Side-chain recognition between a minibinder and a phosphoribosyltransferase

Exposed loops pose a chemical problem for a binder: their backbone groups need hydrogen-bond partners, while their nonpolar side chains need shelter from water. This site on a Brevundimonas sp. phosphoribosyltransferase combined such loops with a helical patch, and the binder was a 73-residue helical miniprotein. All structures were computed rather than measured, and every effect on binding reflects how a structure prediction model rated the interface.

Target sequence: MTLRLLQIDETNVGAHWHLGPQDRCFYIWEYTSGRDYSFSQTNNLINNLKKKPTASQAQLNYKAGAITRCGLALRQTLNVEWLRTATLVPVPPSKSPDHPDYDDRMLRVAQAMPHHDIRNLVRQVGDFVPSHERAGQGLNRISLEELLEAYSIDESLAAPPPVRIAILDDVLTNGTHYLAMKMKLAERFPQAEIIGLFIARRVFPTPEAVEFPPL

Starting binder: MKRKVTPRERYKLFKRAKEERLREYRRLFREAYGEGSADDEEILRQAKAIVYANVYIKMKGLTDEEADELLRQ

Co-folded model of the target and the binder:
Amino acid sequence: MTLRLLQIDETNVGAHWHLGPQDRCFYIWEYTSGRDYSFSQTNNLINNLKKKPTASQAQLNYKAGAITRCGLALRQTLNVEWLRTATLVPVPPSKSPDHPDYDDRMLRVAQAMPHHDIRNLVRQVGDFVPSHERAGQGLNRISLEELLEAYSIDESLAAPPPVRIAILDDVLTNGTHYLAMKMKLAERFPQAEIIGLFIARRVFPTPEAVEFPPL
Amino acid sequence: MKRKVTPRERYKLFKRAKEERLREYRRLFREAYGEGSADDEEILRQAKAIVYANVYIKMKGLTDEEADELLRQ
């Protein structure tokens, strides 16, 4: 019932390999990896959110509903004064605007909030296989180095310099995209405070108990 | 503080510490459960989470001065 923005901390950070203690990342829900859309309301929401733009009209209606639901959830959980002072920076889609699978879902989520400072401040050169499809194709996760080579700052959008940046993405997995975004943005705007803002964090199903040696 | 350690530099330290600890932990796991036991995908994922939490706690309070010193090592 009461929706709250939750923070990654020492109790849950182990699932997010690329995050470190200096990263301030926040999320609303938990998406369970290795389960389908019927596993939970969050899995259903994320599945609809990630529907390809070329999907059937019925599927696109579910996608539009998911976008609205995510925007409302962020609106409900974010402090109004915080939001008024923030620049929202969506992680670039994996495909360029010319590609038929171009998916601006996170820009659309941001636009569903009452907020004026939304900038596609980081541009991506080239296309990648979306992260949620790579495992199904037997591909390794995209590397930090690949993203850093592909990402650049859109200087036409750099003014006024942001003082607080929220990197916006749908699901925090290992944190590779967030980290690449943060590195590029921190380099260009060294005085800006940077956070990560996610609809969900990825979790794994509870495994059978295995006794691990102490460290 | 004279020098601010960048996010890339802090990532480098954190990555180094995690990789070193993971190698050590996998060795310990193999000693406890036999050769090949740490190659299971699920076991590796859980081992990474444990190692990460351990290194995260150790490095959580690291100042820029302390981080800069470690970068020089």
């Amino acid at each position: 019932m009461t929706l709250r923005l939750l923070q990654i901390d020492e109790t849950n950070v182990g699932a997010h390999w690329h995050l470190g203690p200096q990263d301030r990342c926040f999320y609303i829900w938990e998406y369970t990896s290795g389960r389908d859309y019927s596993f939970s309301q969050t899995n259903n929401l994320i599945n609809n959110l990630k529907k390809k733009p070329t999907a059937s009209q019925a599927q696109l209606n579910y996608k539009a509903g998911a976008i609205t639901r995510c925007g409302l959830a962020l609106r409900q959980t974010l402090n109004v004064e915080w939001l008024r002072t923030a620049t929202l920076v969506p992680v670039p889609p994996s495909k360029s605007p010319d590609h038929p699978d171009y998916d601006d879902r996170m820009l659309r989520v941001a636009q569903a909030m009452p907020h004026h400072d939304i900038r596609n401040l980081v541009r991506q050169v080239g296309d990648f296989v979306p992260s949620h499809e790579r495992a199904g194709q037997g591909l390794n996760r995209i590397s930090l180095e690949e993203l850093l080579e592909a990402y650049s700052i859109d200087e036409s959008l750099a003014a006024p310099p942001p003082v607080r940046i929220a990197i916006l993405d749908d699901v925090l997995t290992n944190g590779t995209h967030y980290l690449a975004m943060k590195m590029k943005l921190a380099e260009r705007f060294p005085q800006a405070e940077i956070i990560g803002l996610f609809i969900a964090r990825r979790v794994f199903p509870t495994p059978e108990a295995v006794e691990f040696p102490p460290l | 503080m004279k020098r601010k350690v960048t996010p890339r530099e802090r990532y480098k330290l954190f990555k180094r510490a995690k990789e070193e600890r993971l190698r050590e932990y996998r060795r310990l796991f193999r000693e406890a459960y036999g050769e090949g036991s740490a190659d299971d995908e699920e076991i590796l994922r859980q081992a990474k989470a444990i190692v990460y939490a351990n290194v995260y706690i150790k490095m959580k309070g690291l100042t820029d001065e302390e981080a800069d010193e470690l970068l020089r090592q």

The binder's first helix ran from the target's helical patch past its N-terminal loop to its C-terminal tail, and the second helix also touched both loop and tail. Each variant was compared with the parent sequence, the best design up to that point.

1. K18→Y, in the first helix, gave a large predicted loss. The binder's K18 had lain against target W17 and hydrogen-bonded to its backbone, whereas the variant could not be placed with confidence. A rigid phenol probably could not reproduce lysine's combination of a flexible stem and a donor at the tip.

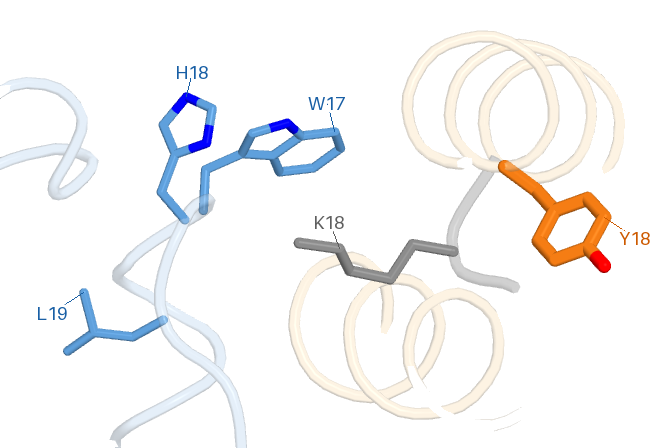
K18→Y is shown near target W17, H18 and L19, with the old side chain gray, the new one orange and target residues blue. Dashes in these pictures mark polar contacts in a single prediction; the description keeps to bonds found in a majority of the models.

2. The paired swaps F29→W and M59→I reduced predicted binding. Binder F29 had rested on target F212 and P213, while M59 only grazed target P21. No reliable pose emerged. The larger indole may have fitted the tail poorly, but the two effects could not be separated.

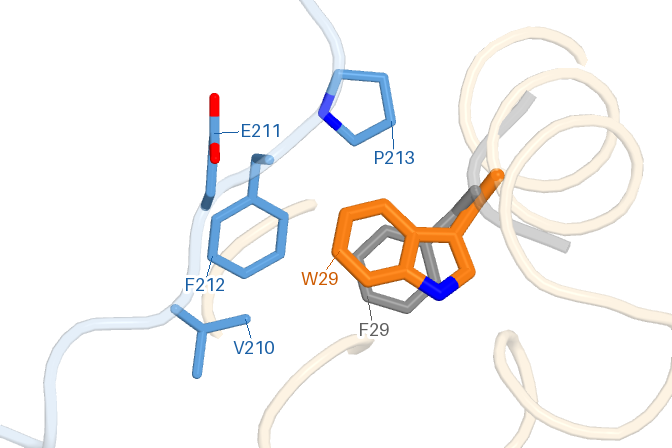
F29→W is overlaid on the earlier pose, beside target V210, E211, F212 and P213.

3. K18→Y together with V51→I was strongly disfavored by the calculation. Binder V51 had been at the margin of target L215, and the variant's placement was uncertain. Since K18→Y alone had done similar damage, this revealed little about isoleucine.

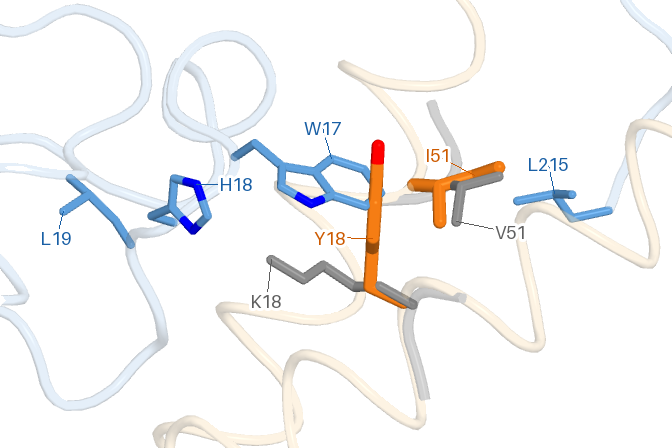
K18→Y and V51→I are overlaid on the earlier pose, near target W17, H18, L19 and L215.

4. With R45→W, in the second helix, predicted binding was essentially unchanged. Tryptophan lay against target F204 as arginine had, suggesting that either broad, flat group could cover this ring. New contacts from binder K4 to the target P190 backbone and from binder R21 to target L215 brought no net benefit, and the swap was not kept.

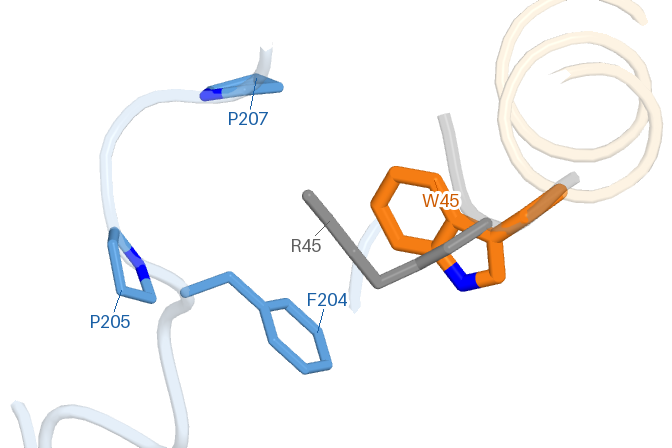
R45→W is shown with target F204, P205 and P207.

5. L28→G made no appreciable difference to predicted binding. The binder's leucine had only brushed target P213 and P214, so glycine, which made no persistent contact, apparently gave up little. The parent sequence stayed.

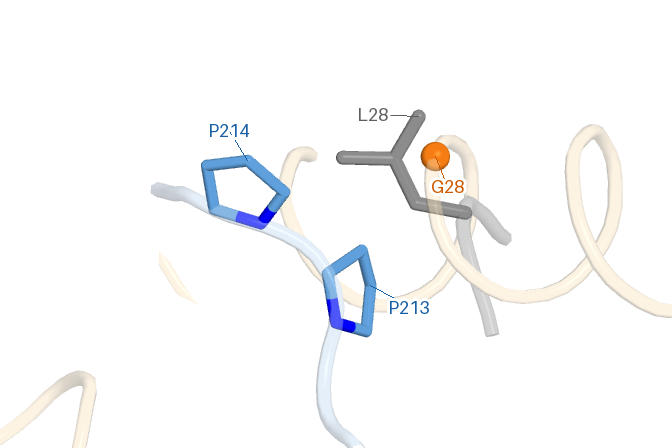
L28→G is shown beside target P213 and P214.

6. R10→W produced a large predicted gain. Both side chains, early in the first helix, lay against target Q22, so the contacts alone did not explain the difference. An indole may have offered the glutamine a broader, more rigid surface. The variant became the parent sequence.

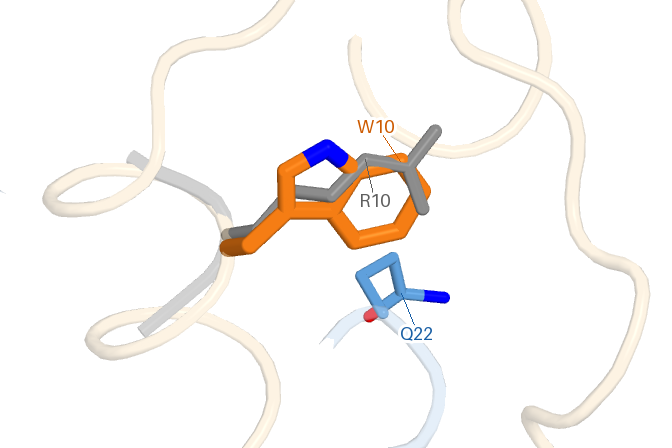
R10→W is shown next to target Q22.

7. A32→R was expected to enhance affinity. Alanine had scarcely reached target P213, whereas arginine formed a salt bridge with target E211. Its length and charge plausibly recruited an acidic group at the edge of the site. This swap was carried forward alongside W10.

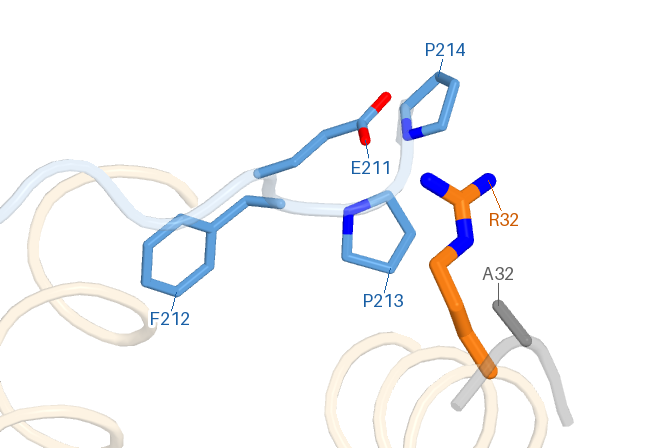
A32→R is shown with target E211, F212, P213 and P214.

8. Predicted binding fell sharply with Y11→I. The binder's tyrosine had hydrogen-bonded to target H18 and nestled against H18, L144, L179 and M183, linking loop and helical patch. The variant had no dependable pose, suggesting that a shorter, branched hydrocarbon could not replace the ring and its hydroxyl.

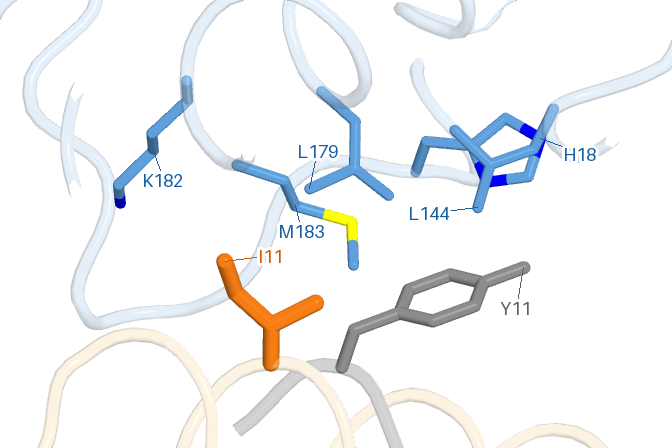
Y11→I is shown among target H18, L144, L179, K182 and M183.

9. Combining Y11→S with V51→F also gave a large predicted loss. The model could not settle on a binding mode. Serine retained a hydroxyl but presumably lacked the reach and surface to fill tyrosine's place, although phenylalanine at binder position 51, formerly marginal to target L215, may have contributed.

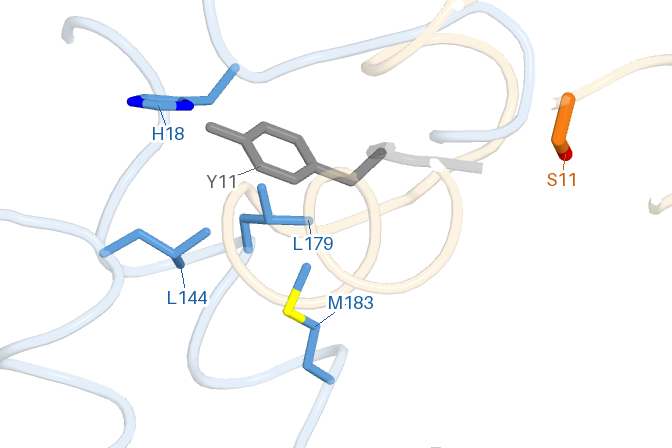
Y11→S is overlaid on the earlier pose, among target H18, L144, L179 and M183.

10. R45→Q was disfavored by the calculation. Glutamine did not maintain the contact with target F204 that arginine and tryptophan had both made, consistent with a need for size here. Binder F14 gained contact with target L19, but the R32 salt bridge disappeared, as did packing of binder Q46 on target P207 and binder I50 on target L215.

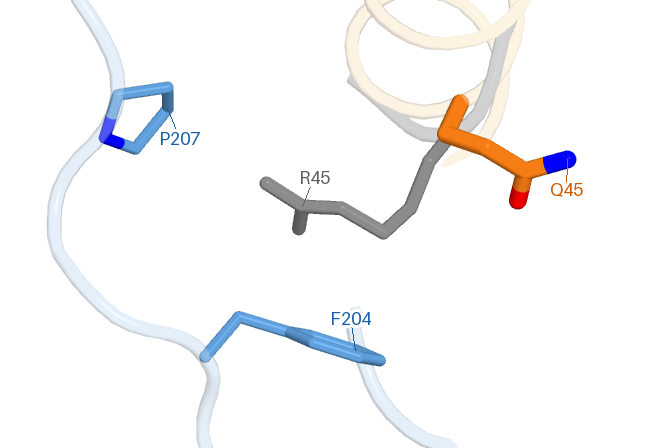
R45→Q is shown with target F204 and P207.

11. V51→A with L62→F was expected to reduce affinity. Alanine lost valine's faint contact with target L215, and loop position 62 remained peripheral to target Q22. Binder L28 and A47 gained contacts on the tail, but binder Y25 and F29 lost their hold on target P213, including Y25's backbone hydrogen bond. That rearrangement may have caused the loss, though neither swap could be singled out.

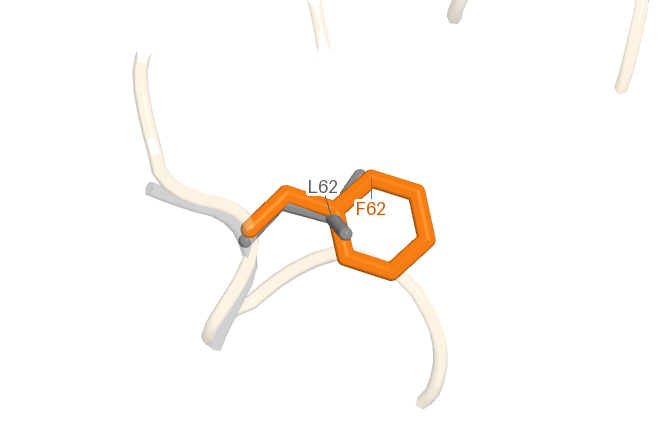
L62→F is shown with no target residue close enough to be drawn.

12. Y33→A brought a predicted loss. The binder's tyrosine had leaned on target E211 and hydrogen-bonded to its backbone, while alanine made no lasting contact. The swap seemed to remove a tether on the tail.

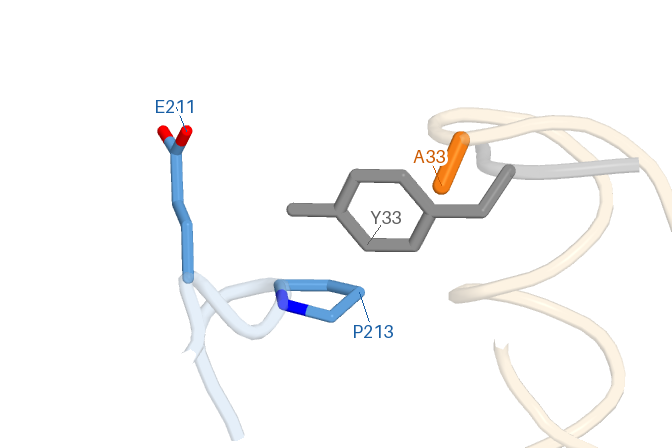
Y33→A is shown near target E211 and P213.

13. L28→R left predicted binding about level. Arginine added a hydrogen bond to the backbone of target P214, and binder P7 gained contact with target M183. An exposed bond may barely repay the cost of displacing water, and with glycine also neutral, this position appeared tolerant. Leucine was retained.

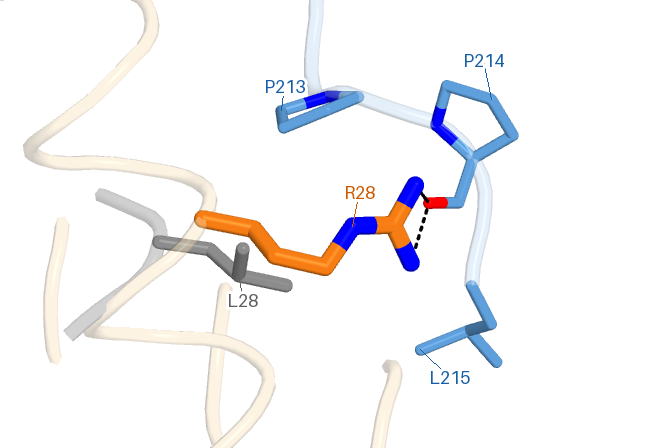
L28→R is shown beside target P213, P214 and L215.

14. Predicted binding was reduced by K18→W. The indole still lay against target W17, but lysine's backbone hydrogen bond was gone, and a new one from binder Y52 to the same residue did not compensate. As with tyrosine at position 18, aromatic surface appeared a poor substitute for a flexible donor.

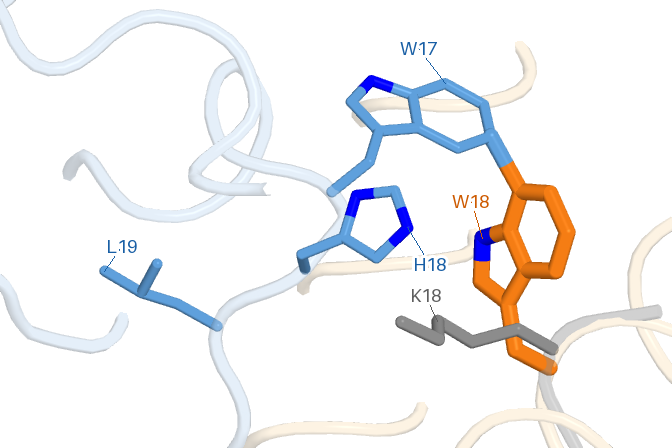
K18→W is shown with target W17, H18 and L19.

15. The calculation heavily disfavored Y11→K with R32→K, and yielded no trustworthy pose. Lysine at binder position 11 would have put a charge against target L144, L179 and M183. That was the likelier cause, given the other losses at Y11, although the second swap also altered the salt-bridge partner of target E211.

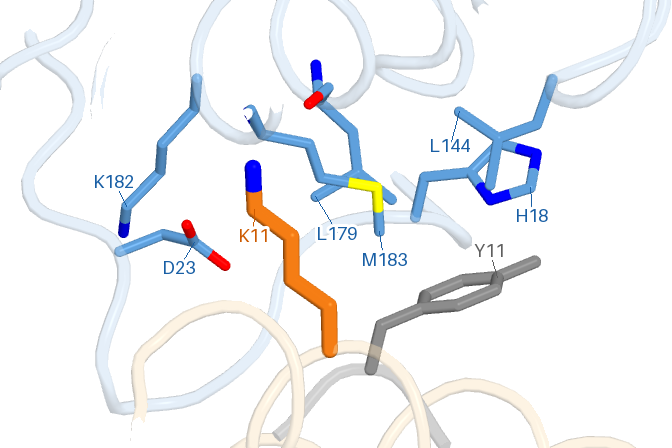
Y11→K is overlaid on the earlier pose, near target H18, L144, L179 and M183.

16. F14→I and K18→E together were expected to reduce affinity greatly. Binder F14 had covered target G20, P21 and Q22, and glutamate could not donate lysine's hydrogen bond to the target W17 backbone. Either change might have unseated the binder, whose position was left unresolved.

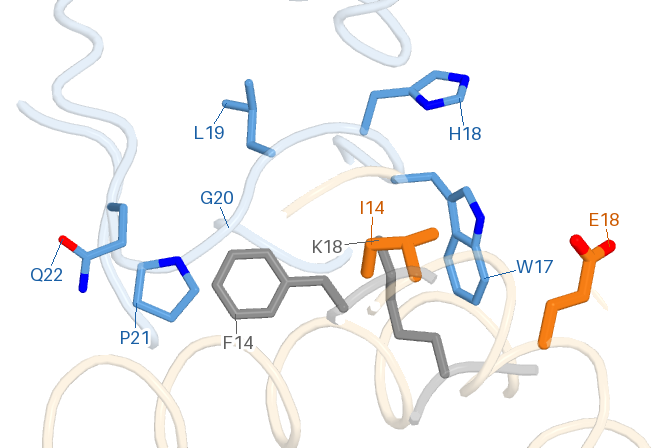
F14→I and K18→E are overlaid on the earlier pose, along the target loop from W17 to Q22.

17. Predicted binding was improved by Y52→N with M59→Y, and both were kept. In the parent sequence, binder Y52 had rested on target G14 and W17. Asparagine preserved the W17 contact and hydrogen-bonded to the backbones of target V13 and H16, while position 59 still only skimmed target P21. Binder V51 and P7 gained contacts with target W17 and M183, respectively, and binder I50 left target L215. The compact amide's fit to the loop was a plausible explanation, but neither swap was tested alone.

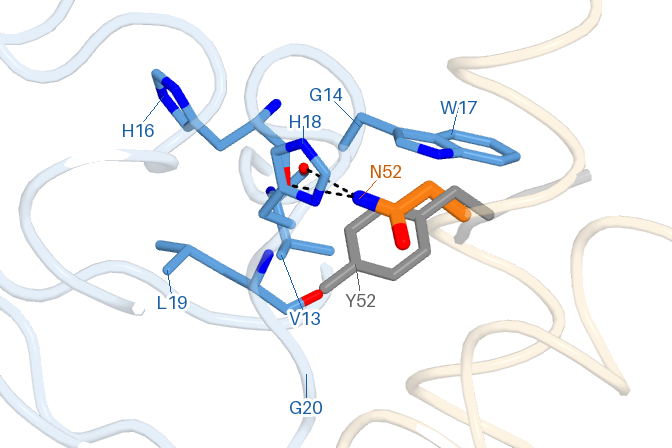
Y52→N is shown against the target loop, including V13, G14, H16 and W17.

The best design overall carried R10→W, A32→R, Y52→N and M59→Y. Its interface was confidently modelled, and its predicted binding was much improved over the start.

Final binder: MKRKVTPREWYKLFKRAKEERLREYRRLFRERYGEGSADDEEILRQAKAIVNANVYIKYKGLTDEEADELLRQ

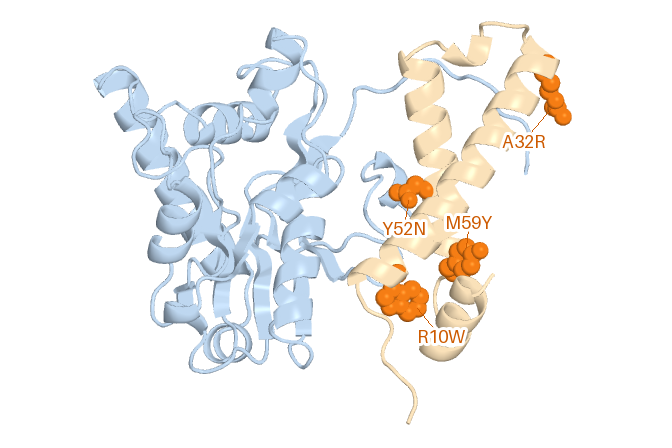
The final complex is shown with the target pale blue, the binder pale orange and side chains that differ from the start as orange spheres.

For this target, the predictions favored tyrosine at binder position 11, against target H18 and the nonpolar helical patch, and lysine at 18, donating to the loop backbone. Along that same loop, they favored tryptophan at 10 beside target Q22. Phenylalanine at 14 and asparagine at 52, the latter paired with Y59, were supported only by double swaps.

At the target's tail, the preferred design held binder Y25 and F29 against F212, with binder Y33 bonded to the E211 backbone. Arginine was favored at 32, although its salt bridge was not evident in the final model. Position 45 suited a large, flat-ended side chain over target F204, while 28 was permissive. The calculations argued against smaller or charged replacements for Y11, aromatics at 18, alanine at 33 and glutamine at 45.